Designing a small protein binder for YhbY

A protein surface that mixes hydrophobic side chains with charged and polar ones poses an awkward chemical problem. A binder must cover the hydrophobic groups while leaving their polar neighbors either in water or paired with suitable partners. The site considered here, on the ribosome assembly RNA-binding protein YhbY from a Gammaproteobacteria bacterium, was such a surface, with leucines and a proline lying among glutamates, asparagines and a lysine across helices and loops.

The target sequence was: MDKKFLKKLISIGHKLSPLLRISKNGLSESILNELNRALNDHELIKIKIVAAKEERSQISLVIEKLPETIIVQSIGGVLLVYRPSNQSNQKLSNIYRSEKQ

The starting design, a minibinder of 94 residues, was: NNANSKEPLTGPQAVALAEFFKEQYKIKKRNKGKISEKTWKKIKKELLKAMAKLHGDEYEKAKKAGDKEAIKEIEARYEAEAQKILKELLKKYQ

In silico complex, binder last:
């Protein structure tokens, strides 16, 4: 990933609120479905993992297994997650709205 | 199966769901939605049901021990099994 684009994603991420909260109980089908749908819609999302460091790391590994999914930033259990999407549009993409500015 | 979608996934199920999304992504990129969302939901449900039959004891044991090599090896086996089952389900519902 281009360093310039990475910095842009992080900058956009500062404006985002967590869309999802994942507990130490781990991933559910509902959570992974919502995560996948949110990436399709918004391309860039923020999530919060409320768990100890080891559990957070394990959850993050599963998230990274999703297609073309990149964890852009991970701070204190708050993850900024990116996946380009052909299902997104001007209303939904957190990146497109930022580019129009 | 009538599994509650909010219940925690077992280790095999979590790995399998990631494999499901990978394959769905590839197919949708190529075929632009020839498989209906209802059919995708059915495939996902059957995949997770089949993966529930795999006991995650060795996986949970490896995670408790912090054995990263064992974790990777076990996940690779779950990935291979999920890929196999997913291919059969895709044939079934074409």
């Amino acid at each position: 990933m281009d360093k310039k684009f990475l910095k842009k994603l992080i900058s956009i991420g500062h404006k985002l609120s967590p869309l999802l909260r994942i507990s130490k109980n781990g991933l559910s089908e509902s959570i992974l479905n919502e995560l996948n749908r949110a990436l399709n819609d918004h391309e860039l999302i923020k999530i919060k993992i409320v768990a100890a460091k080891e559990e957070r790391s394990q959850i993050s590994l599963v998230i990274e297994k999703l297609p073309e999914t990149i964890i852009v930033q991970s701070i204190g259990g708050v993850l900024l997650v990116y996946r380009p999407s052909n299902q997104s549009n001007q209303k939904l993409s957190n990146i497109y709205r930022s580019e129009k500015q | 199966n009538n599994a509650n979608s909010k219940e925690p996934l077992t280790g095999p199920q979590a790995v399998a769901l990631a494999e499901f999304f990978k394959e769905q992504y590839k197919i949708k990129k190529r075929n632009k939605g020839k498989i209906s969302e209802k059919t995708w939901k059915k495939i996902k449900k059957e995949l997770l049901k089949a993966m529930a039959k795999l006991h995650g004891d060795e996986y949970e044991k490896a995670k408790k021990a912090g054995d990263k090599e064992a974790i990777k090896e076990i996940e690779a086996r779950y990935e291979a099994e999920a890929q196999k089952i997913l291919k059969e389900l895709l044939k079934k519902y074409q």

All structures and binding effects described here came from computation rather than measurement. In each step, a script mutated the best design so far, called the baseline, and the variant was compared with it. Mutations always refer to the binder.

Step 1 combined L9K and K44I. The binder's Leu9, in a loop, packed against target Leu27, Ser28 and Glu29 and made a backbone hydrogen bond with Leu27. Its Lys44, in helix 2, lay against target Glu29 and hydrogen bonded to Asn33. Together the changes greatly decreased predicted affinity, and the pair was dropped. The variant could not be placed reliably on the target. A charge at a packing position and the loss of a hydrogen bond donor were both plausible causes.

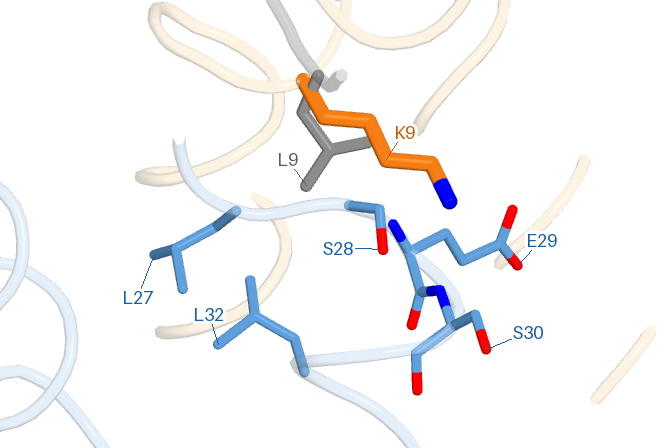
L9K is shown with the old side chain in gray, the new one in orange, and target residues including Leu27, Ser28 and Glu29 in blue. Here and below, any dashes link polar atoms that lie close in one sampled model; the text follows the consensus of the predictions, so the two can differ.

Step 2 paired L9D, at the same loop leucine, with L48F in helix 2, where the binder's Leu48 rested against target Glu29. Binding was predicted to be much weaker than the baseline's, and no dependable bound structure emerged. Aspartate would have put a negative charge near Glu29 while removing hydrophobic surface, although the bulkier phenylalanine may also have contributed.

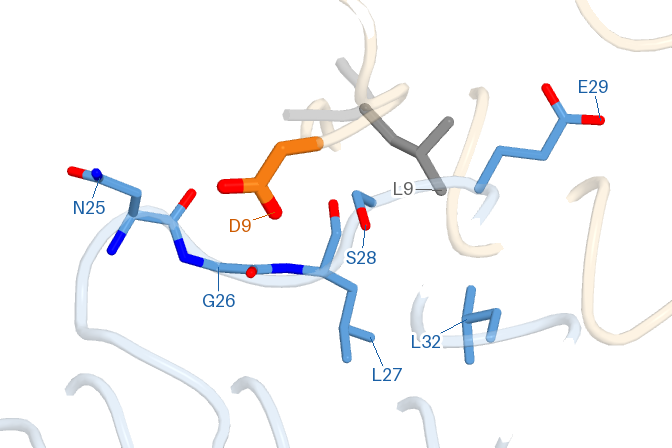
L9D is shown near target residues Leu27, Ser28, Glu29 and Leu32.

Step 3 introduced P8L and F21L. The binder's loop residue Pro8 only grazed target Asn25, Leu27 and Ser28, whereas its Phe21, in helix 1, reached across target Leu32, Asn33, Asn36, Leu66 and Pro67. For this pair, predicted binding was lower. The new contacts were uncertain. Leucine may have covered the patch less fully than the aromatic ring, and losing proline may have loosened the loop.

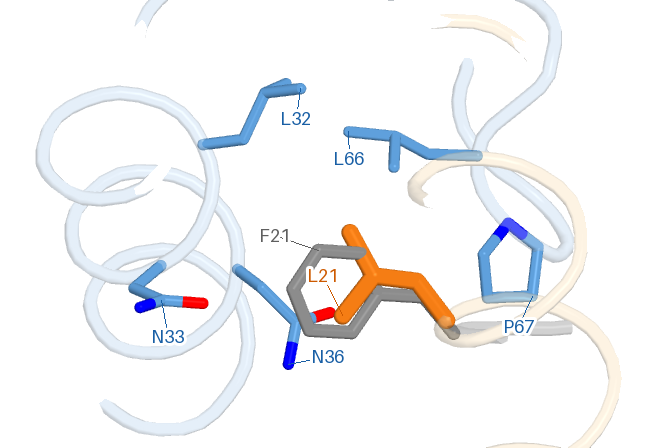
F21L is shown with target residues Leu32, Asn33, Asn36, Leu66 and Pro67.

Step 4 made F21T alone, replacing the ring that spanned target Leu32, Leu66 and Pro67. The variant's computed affinity was far below the baseline's. No trustworthy pose was found, but a single mutation tied the loss to this position. Threonine is short and partly polar, and probably left much of the hydrophobic patch uncovered.

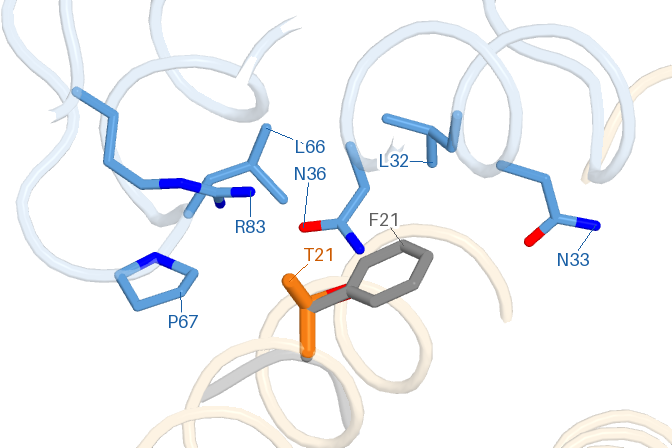
F21T is shown facing target residues Leu32, Asn36, Leu66 and Pro67.

Step 5 tested K44H, at the binder lysine that touched target Glu29 and hydrogen bonded to Asn33. The change decreased predicted affinity and left the binding geometry unresolved. Histidine is shorter than lysine and mostly uncharged at neutral pH, so it may have lacked both the reach to Asn33 and the attraction to Glu29.

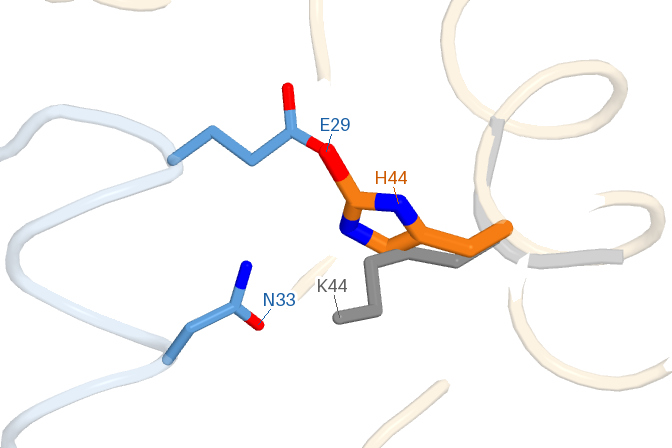
K44H is shown beside target residues Glu29 and Asn33.

Step 6 combined S5D with K44E, another replacement of that lysine. The binder's loop residue Ser5 lay against target Ser30, with a hydrogen bond joining their backbones. Modelled binding weakened relative to the baseline, with no reliable picture of the new contacts. Both mutations added negative charge near target Glu29, which made repulsion a reasonable guess, but their effects could not be separated.

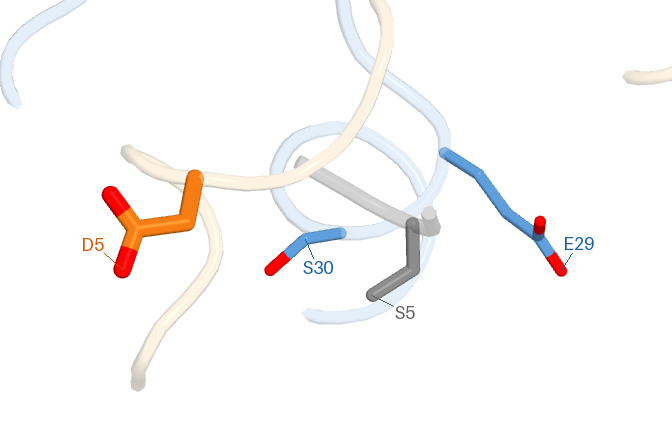
S5D is shown beside target residues Glu29 and Ser30.

Step 7 made L48Y, at the helix 2 leucine that leaned on target Glu29. For L48Y, expected binding was lower, and the variant's position on the target was uncertain. A rigid aromatic ring may have fitted poorly where leucine had sat. That reading also agreed with step 2, although L48F had not been tested alone.

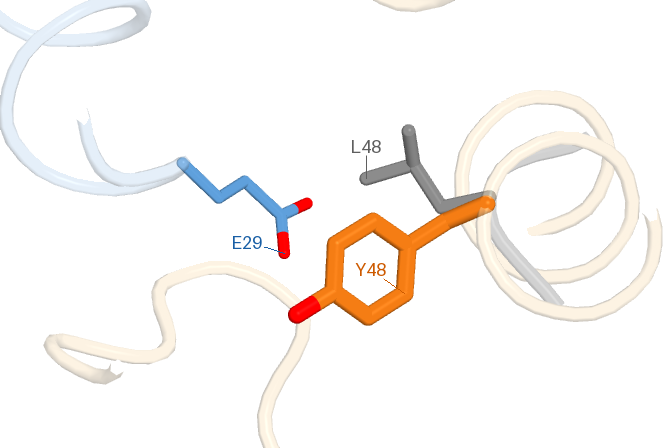
L48Y is shown next to target residue Glu29.

Step 8 tried L9I, exchanging the leucine against target Leu27, Ser28 and Glu29 for its isomer. This variant had lower predicted affinity than the baseline and no well-defined pose. Isoleucine is similarly hydrophobic but branches closer to the backbone, so the result suggested that shape mattered here as well as polarity.

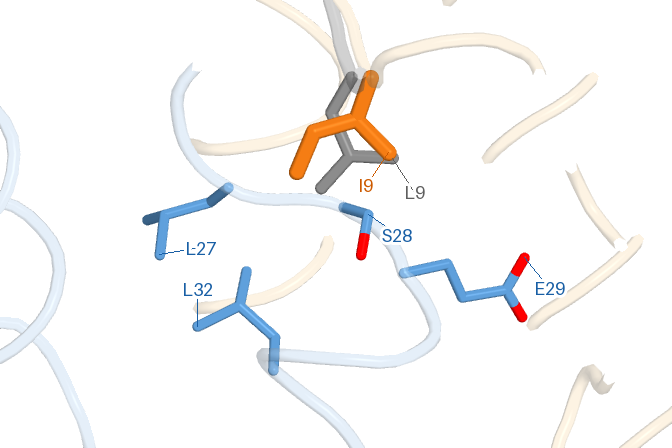
L9I is shown with target residues Leu27, Ser28, Glu29 and Leu32.

Step 9 changed two aromatic residues in helix 1 through F21D and Y25S. The binder's Phe21 covered the patch around target Leu32 and Leu66, while its Tyr25 contacted target Pro67 and Glu68 and hydrogen bonded to the latter. The double change sharply decreased computed affinity. No credible complex was obtained. Removing both rings probably stripped away much of the packing surface, and burying aspartate against leucines would also have been costly.

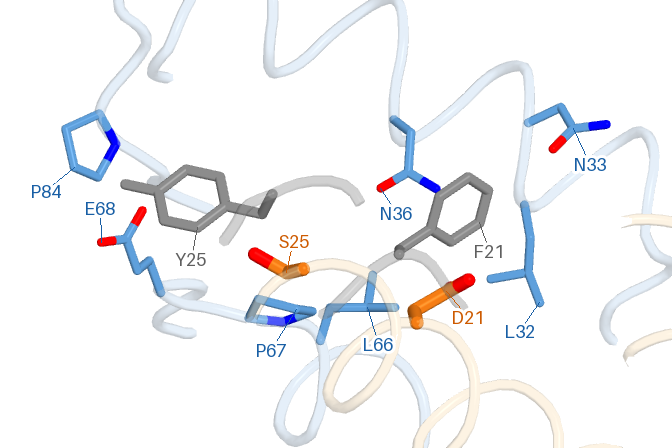
F21D and Y25S are shown with target residues Leu32, Leu66, Pro67 and Glu68.

Step 10 made P8V, at the proline that lightly brushed target Asn25, Leu27 and Ser28. Binding was predicted to weaken relative to the baseline. The new contacts could not be assigned, and the faint old ones did little to explain the loss. Proline restricts the backbone, so it may have held the neighboring binder residue Leu9 in position, a role that neither valine nor the earlier leucine would have filled.

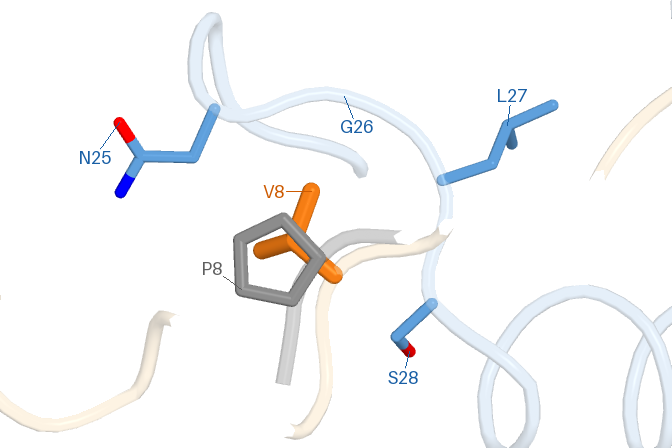
P8V is shown alongside target residues Asn25, Gly26, Leu27 and Ser28.

Step 11 tested L9T, again at the leucine that lay along target Leu27 through Glu29. For L9T, modelled binding was far lower, and no bound arrangement could be trusted. Threonine branches like isoleucine but is smaller and polar. Taken with the lysine, aspartate and isoleucine variants, this suggested that altering the shape was costly and giving up hydrophobic character more so.

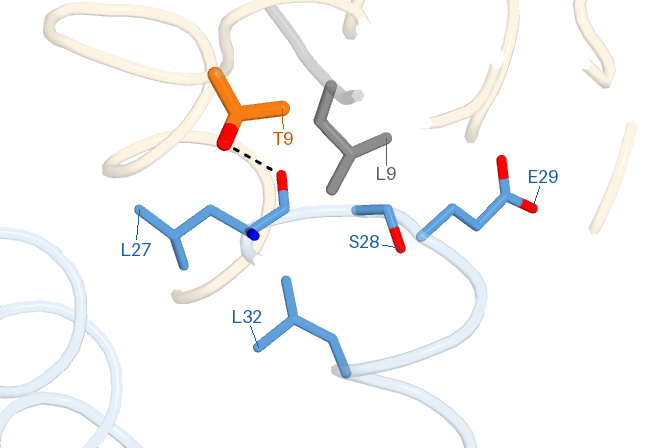
L9T is shown against target residues Leu27, Ser28, Glu29 and Leu32.

Step 12 joined S5P and F21I, altering the serine whose backbone paired with target Ser30 and the ring over target Leu32 and Leu66. The variant's predicted affinity was lower than that of the baseline, which was still the starting design. Its contacts remained uncertain. Proline lacks a backbone amide hydrogen and could have disturbed the loop pairing, while isoleucine may have replaced only part of the ring's surface.

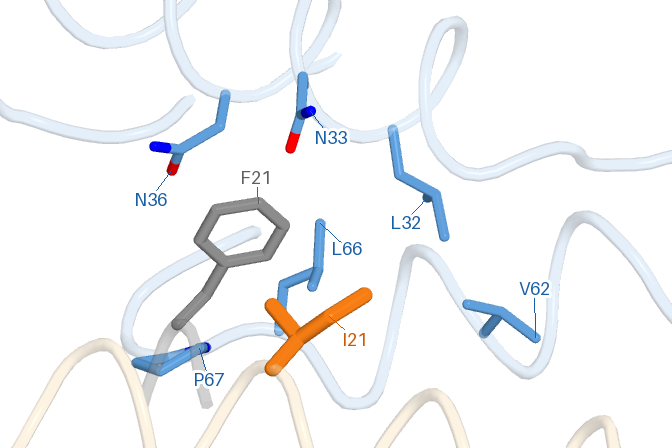
F21I is shown among target residues Leu32, Val62, Leu66 and Pro67.

Step 13 made A18V in helix 1, where the binder's Ala18 touched target Lys65. The change increased predicted affinity, and this variant became the baseline. Val18 still packed against Lys65, and its extra methyl groups probably fitted more snugly along the hydrocarbon part of that side chain. The gain came even though the model lost the backbone bond from binder Ser5 to target Ser30, along with the packing of binder Leu9 on target Leu27 and of binder Lys63 on target Gln58.

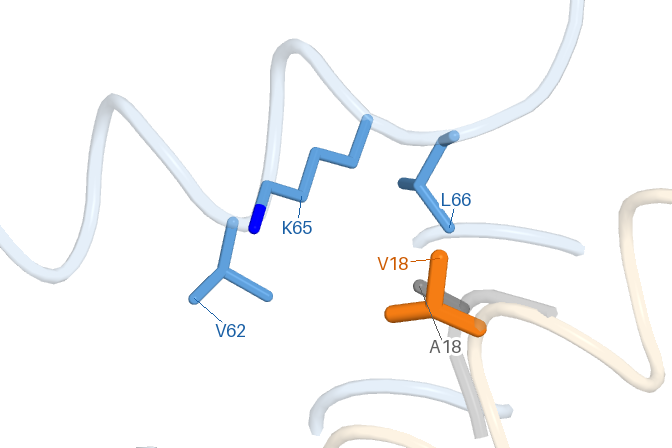
A18V is shown with target residues Val62, Lys65 and Leu66.

Step 14 tried E7L, at a loop glutamate that had no lasting contact with the target. Predicted binding was essentially unchanged from the baseline, so the mutation was not kept. The binder's Leu7 merely skimmed target Ser28, and presumably buried too little surface to matter.

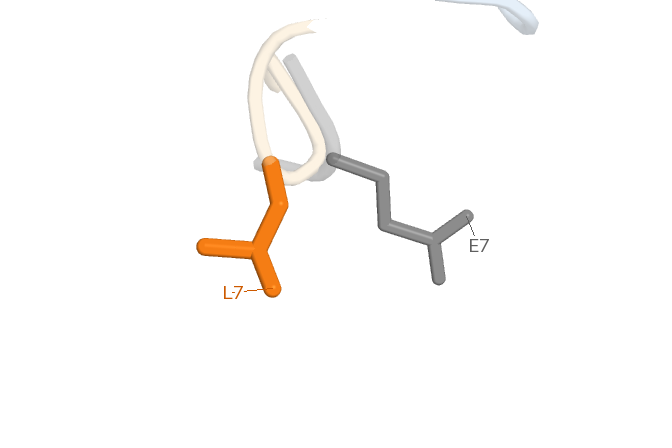
E7L is shown with no target residue close enough to be drawn.

Step 15 made N1M at the binder's amino terminus, where the asparagine made no consistent target contact. For N1M, computed binding held about steady, and the baseline stayed in place. Methionine found no stable partner either, probably because this end of the chain lay outside the interface.

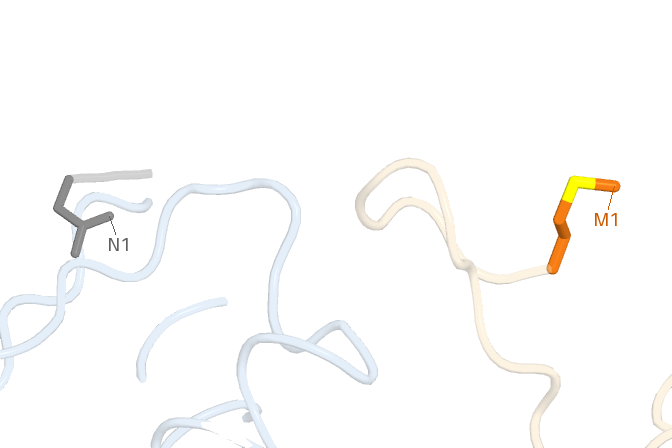
N1M is shown with no target residue near enough to appear.

Step 16 introduced Q24W in helix 1, where the binder's Gln24 only just reached target Asn36. The variant's expected affinity was far below the baseline's, and it was discarded. No reliable pose was available, and losing so faint a contact hardly explained the result. The large indole ring may have crowded the edge of the interface and kept the helix from seating.

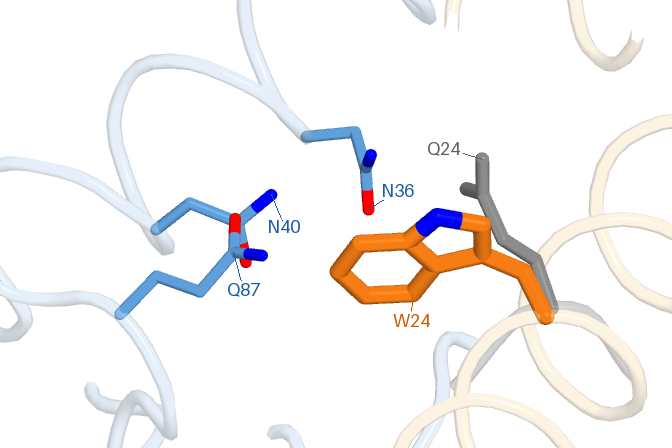
Q24W is shown near target residues Asn36, Asn40 and Gln87.

Step 17 made L17M, at a helix 1 leucine packed against target Glu29 and Leu32. The change increased modelled affinity and was carried forward with A18V. The binder's Met17 kept the same partners, while its Phe21 ceased to pack against target Asn33. These contacts did not explain the gain, though the flexible, unbranched methionine may have followed the surface more closely.

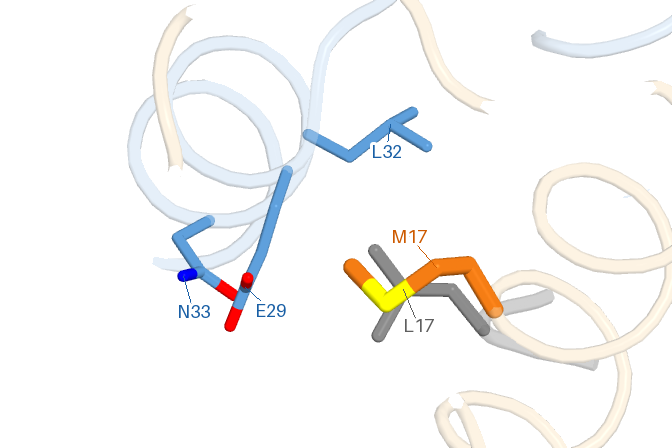
L17M is shown with target residues Glu29, Leu32 and Asn33.

Step 18 combined Y25M and Y59F. In the baseline, binder Tyr25 packed against target Pro67, Glu68 and Arg83 and hydrogen bonded to Glu68 and the backbone of Pro84. Binder Tyr59, in helix 3, had no persistent target contact. Predicted binding improved relative to the baseline, and both mutations were kept. Met25 retained the packing without the hydrogen bonds, Phe59 still made no steady contact, and binder Phe21 regained a contact with target Pro67 seen in the starting design. A better fit around Pro67 was a plausible reason, but an indirect effect of Y59F could not be excluded.

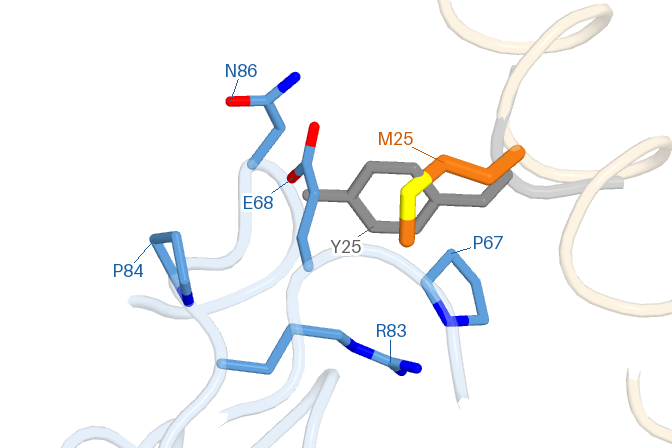
Y25M is shown beside target residues Pro67, Glu68, Arg83 and Pro84.

Step 19 paired K6N with R30Q. The binder's loop residue Lys6 glanced off target Ser28 and Ser30, while its Arg30, in helix 1, had no regular target partner. For this pair, predicted binding was about the same, and neither mutation was retained. Binder Asn6 formed a hydrogen bond to target Ser30, and binder Gln30 remained unengaged. An exposed hydrogen bond largely replaces one with water, which may explain the lack of a net gain.

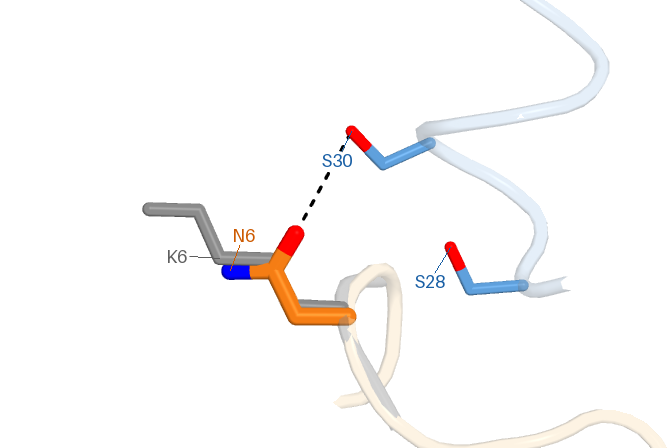
K6N is shown near target residues Ser28 and Ser30.

The best design overall carried L17M, A18V, Y25M and Y59F. It was predicted to bind far better than the starting design, and its interface was modelled with confidence.

Its sequence was: NNANSKEPLTGPQAVAMVEFFKEQMKIKKRNKGKISEKTWKKIKKELLKAMAKLHGDEFEKAKKAGDKEAIKEIEARYEAEAQKILKELLKKYQ

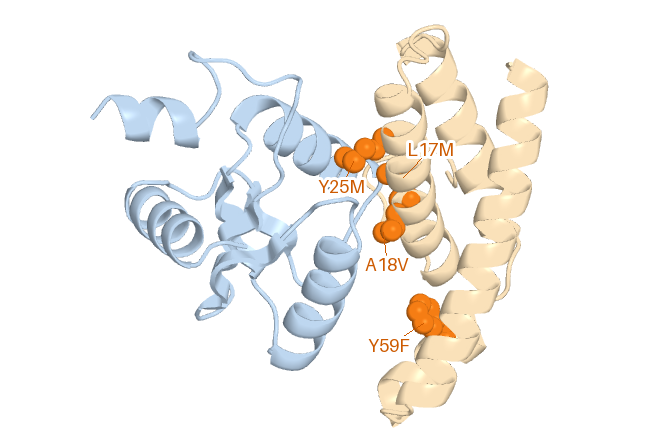
The whole final complex is shown with the target in pale blue, the binder in pale orange, and the side chains that differ from the start as orange spheres.

For this target, the predictions favored a closely fitted hydrophobic face on the binder's helix 1. Phe21 lay at its center, covering target Leu32, Asn36, Leu66 and Pro67. Variants with aliphatic replacements there fared worse, and those with small polar or charged ones far worse, although only threonine was tested alone. Around it, the preferred residues were methionine at position 17 against target Glu29 and Leu32, and valine at 18 against target Lys65. Methionine at 25, against target Pro67, Glu68 and Arg83, was favored in company with Y59F.

The predictions also favored keeping the binder's loop, with Pro8 next to Leu9 and with backbone hydrogen bonds from Leu9 to target Leu27 and from Ser5 to target Glu29 and Ser30. In helix 2 they preferred lysine at 44, which reached target Asn33, and leucine at 48 against target Glu29. In the final model, binder Lys22 rested on target Pro67, and binder Lys29, Lys45 and Glu75 formed salt bridges with target Glu68, Glu29 and Lys65, respectively, though none of these binder residues was mutated.

The changes to avoid, by these predictions, were loss of the ring at binder position 21 or the proline at 8, polar or beta-branched residues at 9, tryptophan at 24, aromatic rings at 48, and loss of the long, positive side chain at 44. The substitutions tried at positions 1, 6, 7 and 30 made little predicted difference.